# Design review: a minibinder for a type I restriction-modification specificity protein

The target is a protein from Pseudomonadota that contains a type I restriction-modification DNA specificity domain.

Target sequence: MKTALKQITTLMAGHPFRGSIQHASDGEVSVVQMKDVDPESGIDSTDLFKVHLTGWKNPDYLKPGDILFNGRGNRIFAVLVERDFRTTVAGPHFFIVRVQPTIVRPAYLVWYINHNQAQRYFSRHVAGTALPHINRTTLEDLPVIVPPLEVQERIVNAHVCRLKEKALLERLIEKKKQFLDALLDKTLEQYQ

The site is a helical stretch near the target's C-terminus, where charged and nonpolar side chains lie side by side. The starting design is an 88-residue minibinder that meets it mainly through helices 2 and 3.

Starting sequence: SSKAKRAKVIGYYGMIAKAKGKVQTAIFRLGAAIRKAKADKKNAKKNQKAVDKAGKKLLAARQHYVKLLQEAKDYLDSPNVKVDDMVS

All structures and binding outcomes here come from computed predictions of the interface, not from measurement. Each step makes one or more substitutions in the baseline, the best design so far. Residues numbered up to 88 below are the binder's, and those from 150 onward are the target's.

## 1. L69V

Binder L69, on helix 2, rests against target E165, L168 and L169. Binding after L69V is predicted to be far weaker, so the starting design remains the baseline.

The variant has no reliable placement on the target. Valine is shorter than leucine and branches next to the backbone, so it may both fit this patch poorly and unsettle the helix.

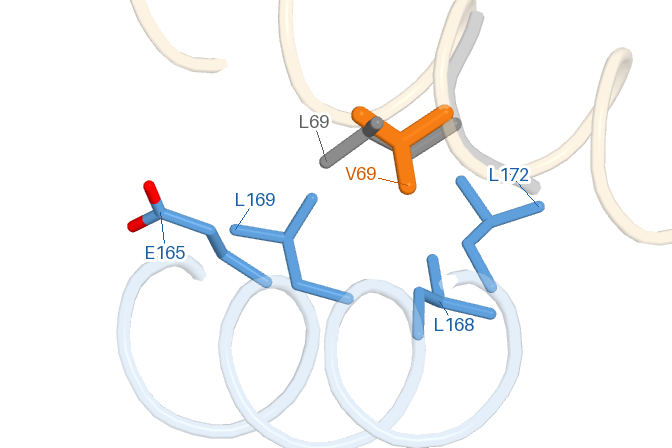
L69V, with the old side chain in gray, the new one in orange and target E165, L168, L169 and L172 in blue. Here and below, any dashes link polar atoms that lie close in one sampled model; some don't hold up in repeat predictions, and the text doesn't count them.

## 2. R62T

Binder R62, on helix 2, forms a salt bridge with target E165. After R62T, the predicted affinity for the target is higher, and this design becomes the baseline.

T62 lies against target C161. Elsewhere, binder Y65 gains a hydrogen bond to E165, K56 and L59 pick up contact with R154, and V66 loses contact with E165. The salt bridge appears dispensable, perhaps because an uncharged side chain suits the surface around C161 better.

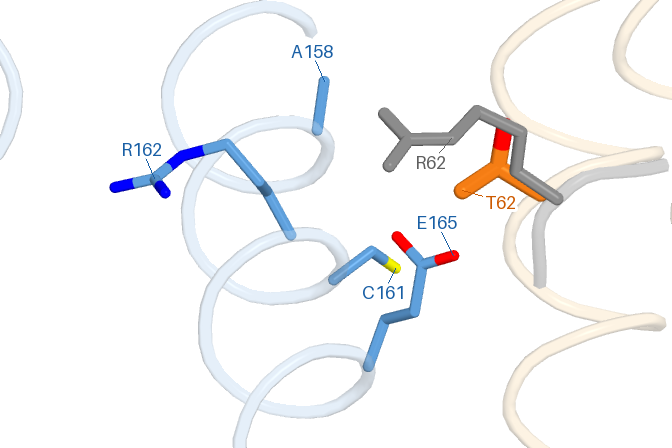
R62T beside target A158, C161, R162 and E165.

## 3. V66W

Binder V66, on helix 2, touches target C161 and K164. With V66W, predicted binding deteriorates sharply versus the baseline, and valine stays.

No dependable bound arrangement emerges. The likely reason is that the large indole ring cannot fit where the helices run close together.

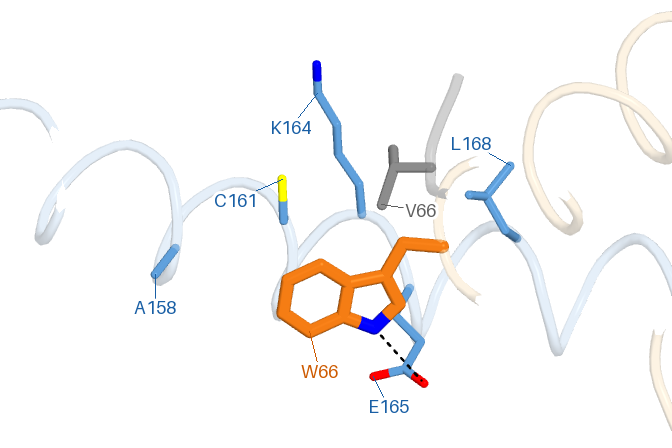
V66W facing target A158, C161, K164, E165 and L168.

## 4. K73Y+V83F

Binder K73, on helix 2, lies along target L168 and R171, close to the arginine's like charge. V83, on helix 3, touches target F179. Binding after K73Y+V83F is predicted to be about the same, and neither substitution is kept.

Y73 contacts R171, L172 and K175, while F83 spans K175, Q178 and F179. Binder Y13 gains a hydrogen bond to the L172 backbone, but L76 parts from F179 and V87 from K186. The aromatic pair seems tolerated, with gains and losses possibly cancelling.

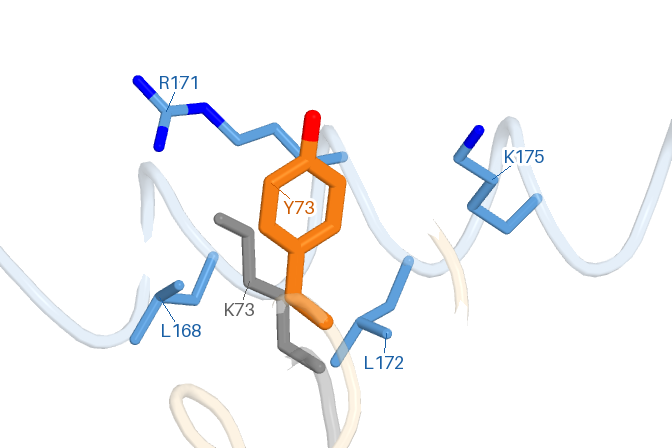
K73Y near target L168, R171, L172 and K175.

## 5. M86L

Binder M86, on helix 3, leans on target F179. After M86L, the computed affinity is essentially unchanged, so the baseline stands.

L86 still meets F179, although binder L76 and V83 no longer do. Either nonpolar side chain appears adequate against this aromatic ring.

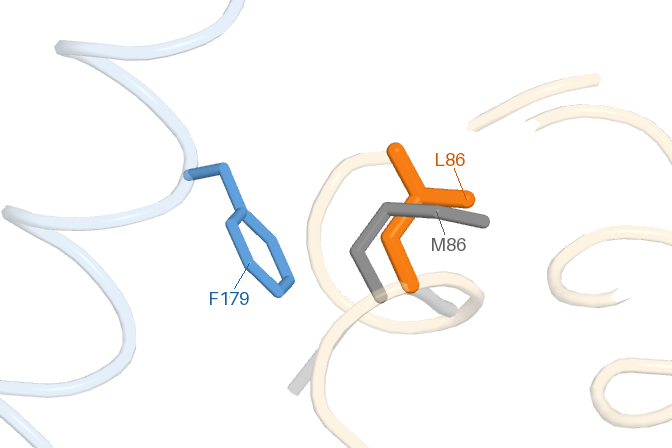
M86L next to target F179.

## 6. L69Y+V83I

Binder L69 sits among target E165, L168 and L169, and V83 touches F179. With L69Y+V83I, modelled binding falls far below the baseline, and the pair is dropped.

The complex is too uncertain for contacts to be read. Crowding by the tyrosine ring is a plausible cause, since valine to isoleucine is the milder change, but this step cannot separate them.

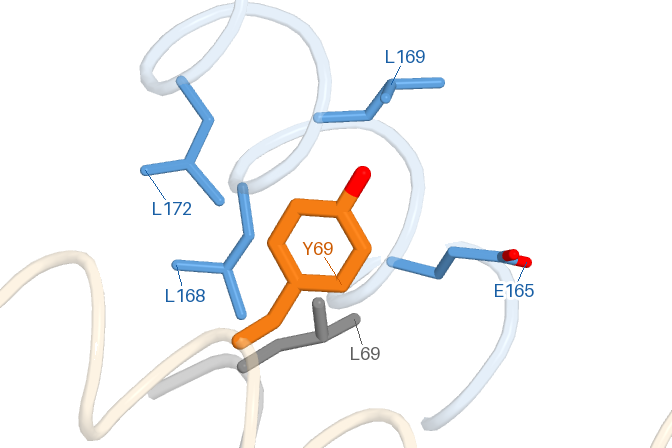
L69Y with target E165, L168, L169 and L172.

## 7. L69V+L76N

Binder L69 contacts target E165, L168 and L169, while L76, further along helix 2, contacts K175 and F179. Binding after L69V+L76N is predicted to be much weaker, and both leucines stay.

The binder finds no well-defined position on the target. L69V alone has a similar effect in step 1, so any added cost of placing a polar asparagine near F179 is unknown.

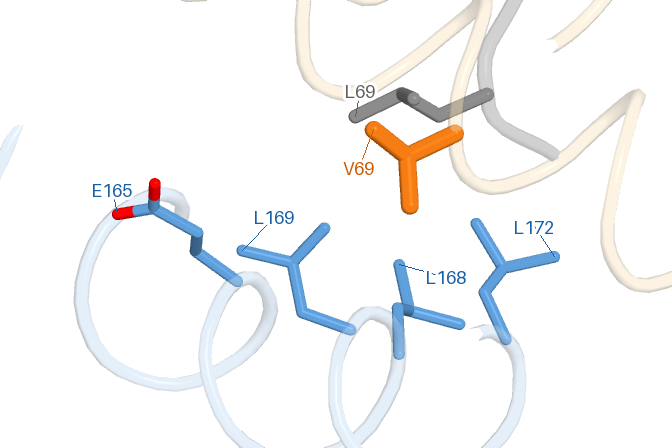
L69V opposite target E165, L168, L169 and L172.

## 8. V83N

Binder V83 makes a nonpolar contact with target F179. After V83N, the predicted affinity is lower, and the baseline keeps valine.

N83 still touches F179, and binder Y13 gains a hydrogen bond to the L172 backbone. The cost probably lies in the character of the contact: an amide against a phenyl ring gives up some hydration without finding a good hydrogen-bond partner.

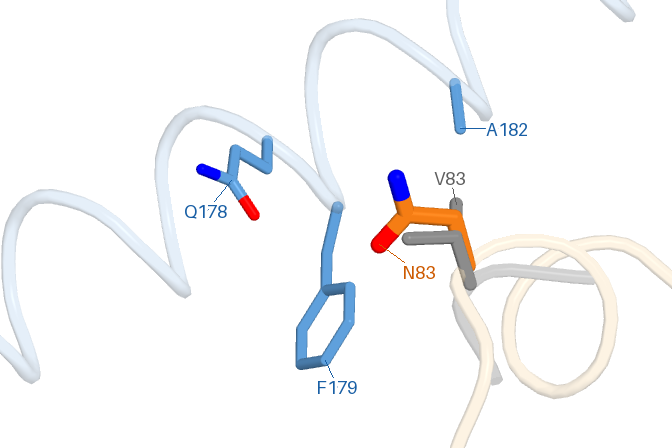
V83N beside target Q178, F179 and A182.

## 9. L69Y

Binder L69, nestled against target E165, L168 and L169, now changes to tyrosine with no accompanying substitution. Predicted binding deteriorates severely versus the baseline, which is retained.

Again there is no trustworthy bound structure. L69Y is therefore enough to produce a loss like that in step 6, probably because the rigid ring is too bulky for the space leucine occupies.

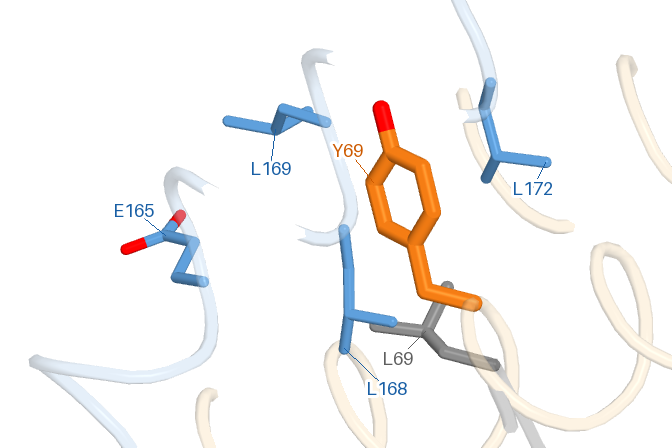
L69Y near target E165, L168, L169 and L172.

## 10. L69A

This substitution trims binder L69, the partner of target E165, L168 and L169, to a methyl side chain. Binding after L69A is computed to be weaker, and leucine remains.

A69 reaches only L168. On helix 1, binder V9 gains contact with F179, and Y13 touches L172 and hydrogen-bonds to its backbone. Lost packing at position 69 likely explains the decline. Alanine costs less than valine does in step 1, so size cannot be the whole story; alanine's greater preference for helices may matter.

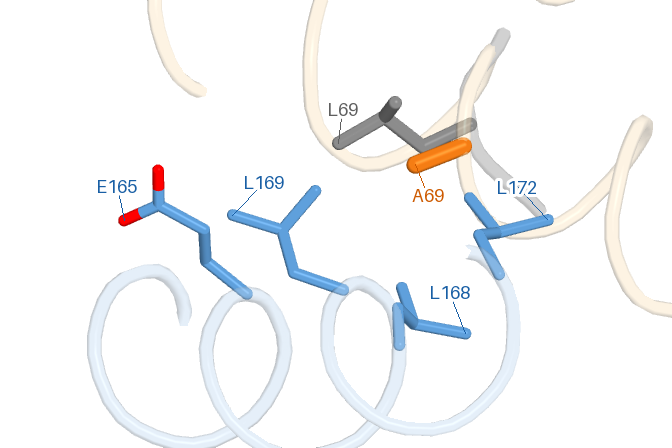
L69A facing target E165, L168, L169 and L172.

## 11. D52Q

Binder D52, on helix 2, forms a salt bridge with target R154. After D52Q, the modelled affinity is lower, so aspartate is kept.

Q52 has no consistent partner on the target. Binder V9 gains contact with F179, and Y13 hydrogen-bonds to the backbone of L172 and K176. These gains apparently do not replace the charge pairing at this end of the site.

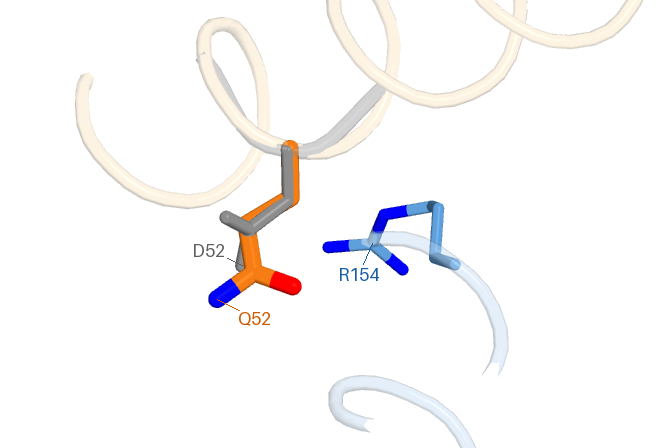
D52Q near target R154, with the old binder laid onto the new pose.

## 12. K56N+A72L

Both positions are on helix 2. Binder K56 forms a salt bridge with target E150 and lies against R154, while A72 only grazes L172. With K56N+A72L, predicted binding improves over the baseline, and both substitutions carry forward.

N56 gives up the salt bridge and hydrogen-bonds to R154, and L72 rests against L172. Removing a positive charge beside R154 could help, as could filling the gap next to L172. Neither substitution is tested alone, so the gain belongs to the pair.

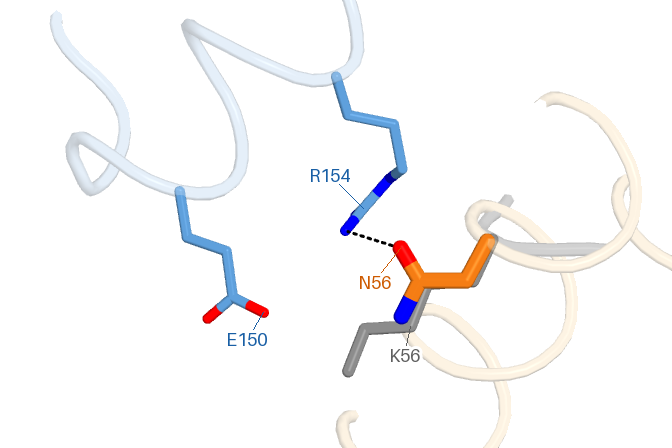
K56N with target E150 and R154.

## 13. L69R

In the new baseline, binder L69 still contacts target E165, L168 and L169. Binding after L69R is predicted to be far weaker, and the substitution is discarded.

No credible docking results. Arginine could in principle pair with E165, but its long, charged side chain probably suits the neighbouring target leucines poorly.

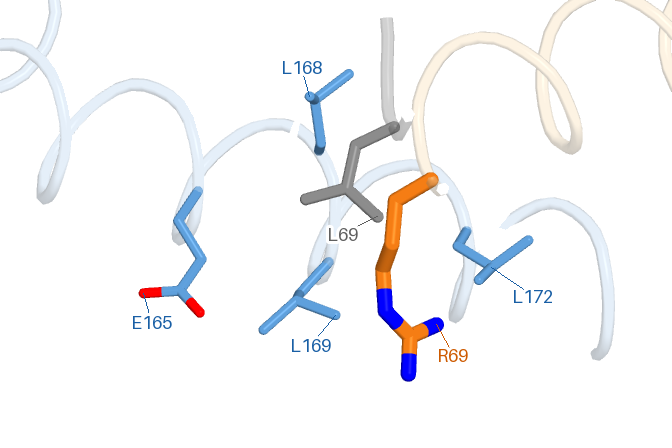
L69R beside target E165, L168, L169 and L172.

## 14. V66M+K73V

Binder V66 touches target C161 and K164, and K73 touches L168 and R171. After V66M+K73V, the expected affinity is lower, leaving the baseline as it is.

M66 contacts K164 and E165 but not C161, while V73 keeps lysine's partners and adds L172. Binder N56 loses its hydrogen bond to R154, and L59 parts from R154 and N157. A longer side chain at 66 may lift that end of helix 2, which would fit step 3, but K73V could also contribute.

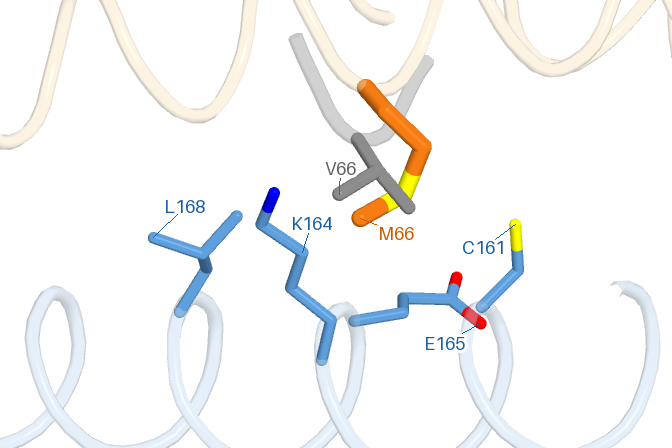
V66M opposite target C161, K164, E165 and L168.

## 15. T62M

Binder T62, introduced in step 2, touches target C161. With T62M, computed binding improves over the baseline, and methionine is adopted.

M62 covers A158 as well as C161, and binder Q63 now meets C161 too. These small target side chains plausibly leave room for a long, flexible nonpolar group. That reading fits the progression from charged arginine through short threonine to methionine.

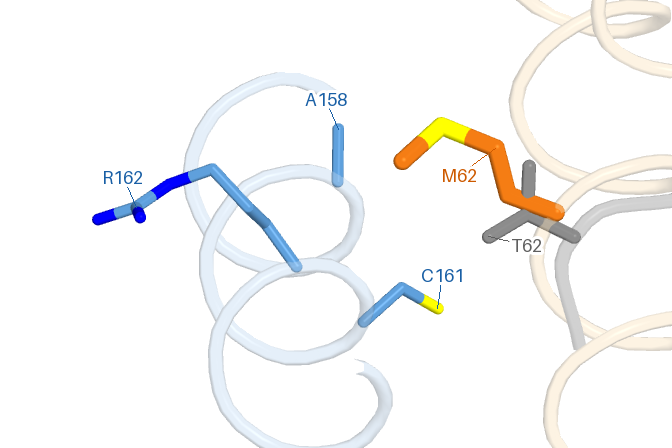
T62M near target A158, C161 and R162.

## 16. Q70V

Binder Q70, on helix 2, lies against target L168. Binding after Q70V is predicted to be about the same, so glutamine stays.

V70 keeps the L168 contact. The position probably sits at the rim of the interface, where a more hydrophobic side chain adds little.

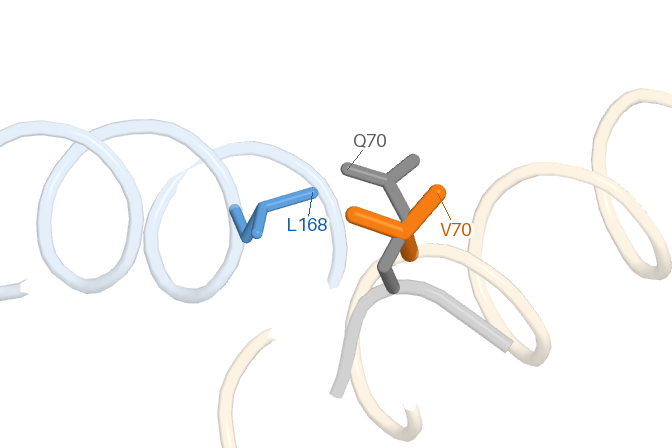
Q70V next to target L168.

## 17. Q63M

Binder Q63, on helix 2, contacts target C161. After Q63M, the predicted affinity is much the same, and the baseline is unchanged.

M63 merely brushes C161. Loosening this contact has no clear cost, which suggests that position 63 contributes little.

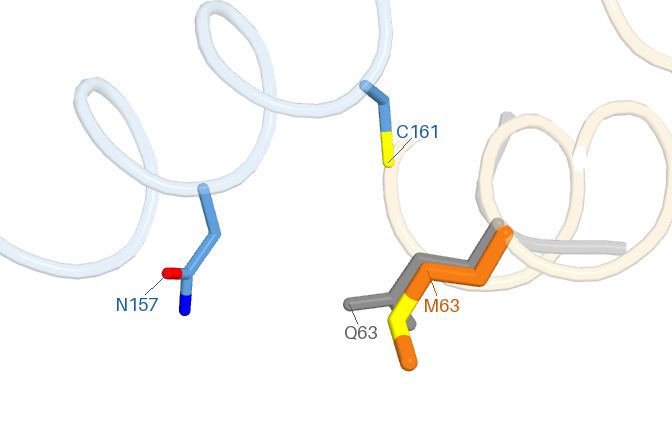
Q63M with target N157 and C161.

## 18. D77P

Binder D77, near the end of helix 2, forms salt bridges with target R171 and K175. With D77P, predicted binding deteriorates versus the baseline, and aspartate is retained.

P77 makes only glancing contact with K175, and binder V87 loses contact with K186. The missing charge is a likely cause, though proline, which lacks a backbone amide hydrogen, may also distort the helix end.

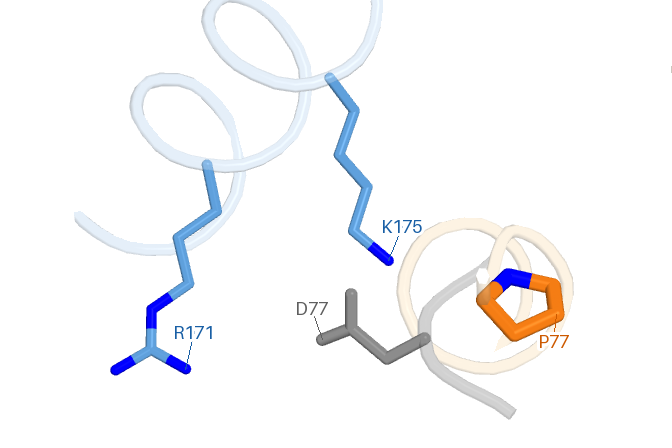
D77P beside target R171 and K175.

## The resulting design

The best design is the one from step 15, which differs from the start by K56N+R62M+A72L. Its predicted binding is far stronger than the starting design's, and its interface is modelled with confidence.

Final sequence: SSKAKRAKVIGYYGMIAKAKGKVQTAIFRLGAAIRKAKADKKNAKKNQKAVDKAGNKLLAAMQHYVKLLQELKDYLDSPNVKVDDMVS

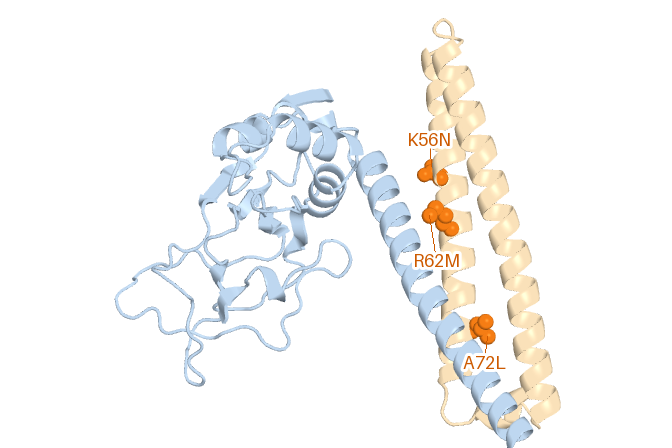
The whole final complex, with the target in pale blue, the binder in pale orange and side chains that differ from the start as orange spheres.

## What this target wants from a binder

The predictions favor a nonpolar stripe along binder helix 2, flanked by acidic residues. At its centre is L69, against target E165, L168 and L169, and no replacement tried there matches leucine. Methionine is preferred at 62, over A158 and C161, and compact valine at 66. L72, facing target L172, is favored together with N56, although the N56 hydrogen bond is not among the final model's contacts.

On the flanks, the predictions favor keeping binder D52 for target R154 and D77 for R171 and K175. Around target F179, they support nonpolar side chains on helix 3: valine over asparagine at 83, and either methionine or leucine at 86. Positions 63 and 70 tolerate the changes tried. Binder L59, Y65, L76, D84 and V87 also line the modelled interface, but their individual contributions are untested.

The predictions argue most strongly against valine, tyrosine or arginine at 69 and tryptophan at 66. They also disfavor alanine at 69, glutamine at 52, proline at 77 and the V66M+K73V pair.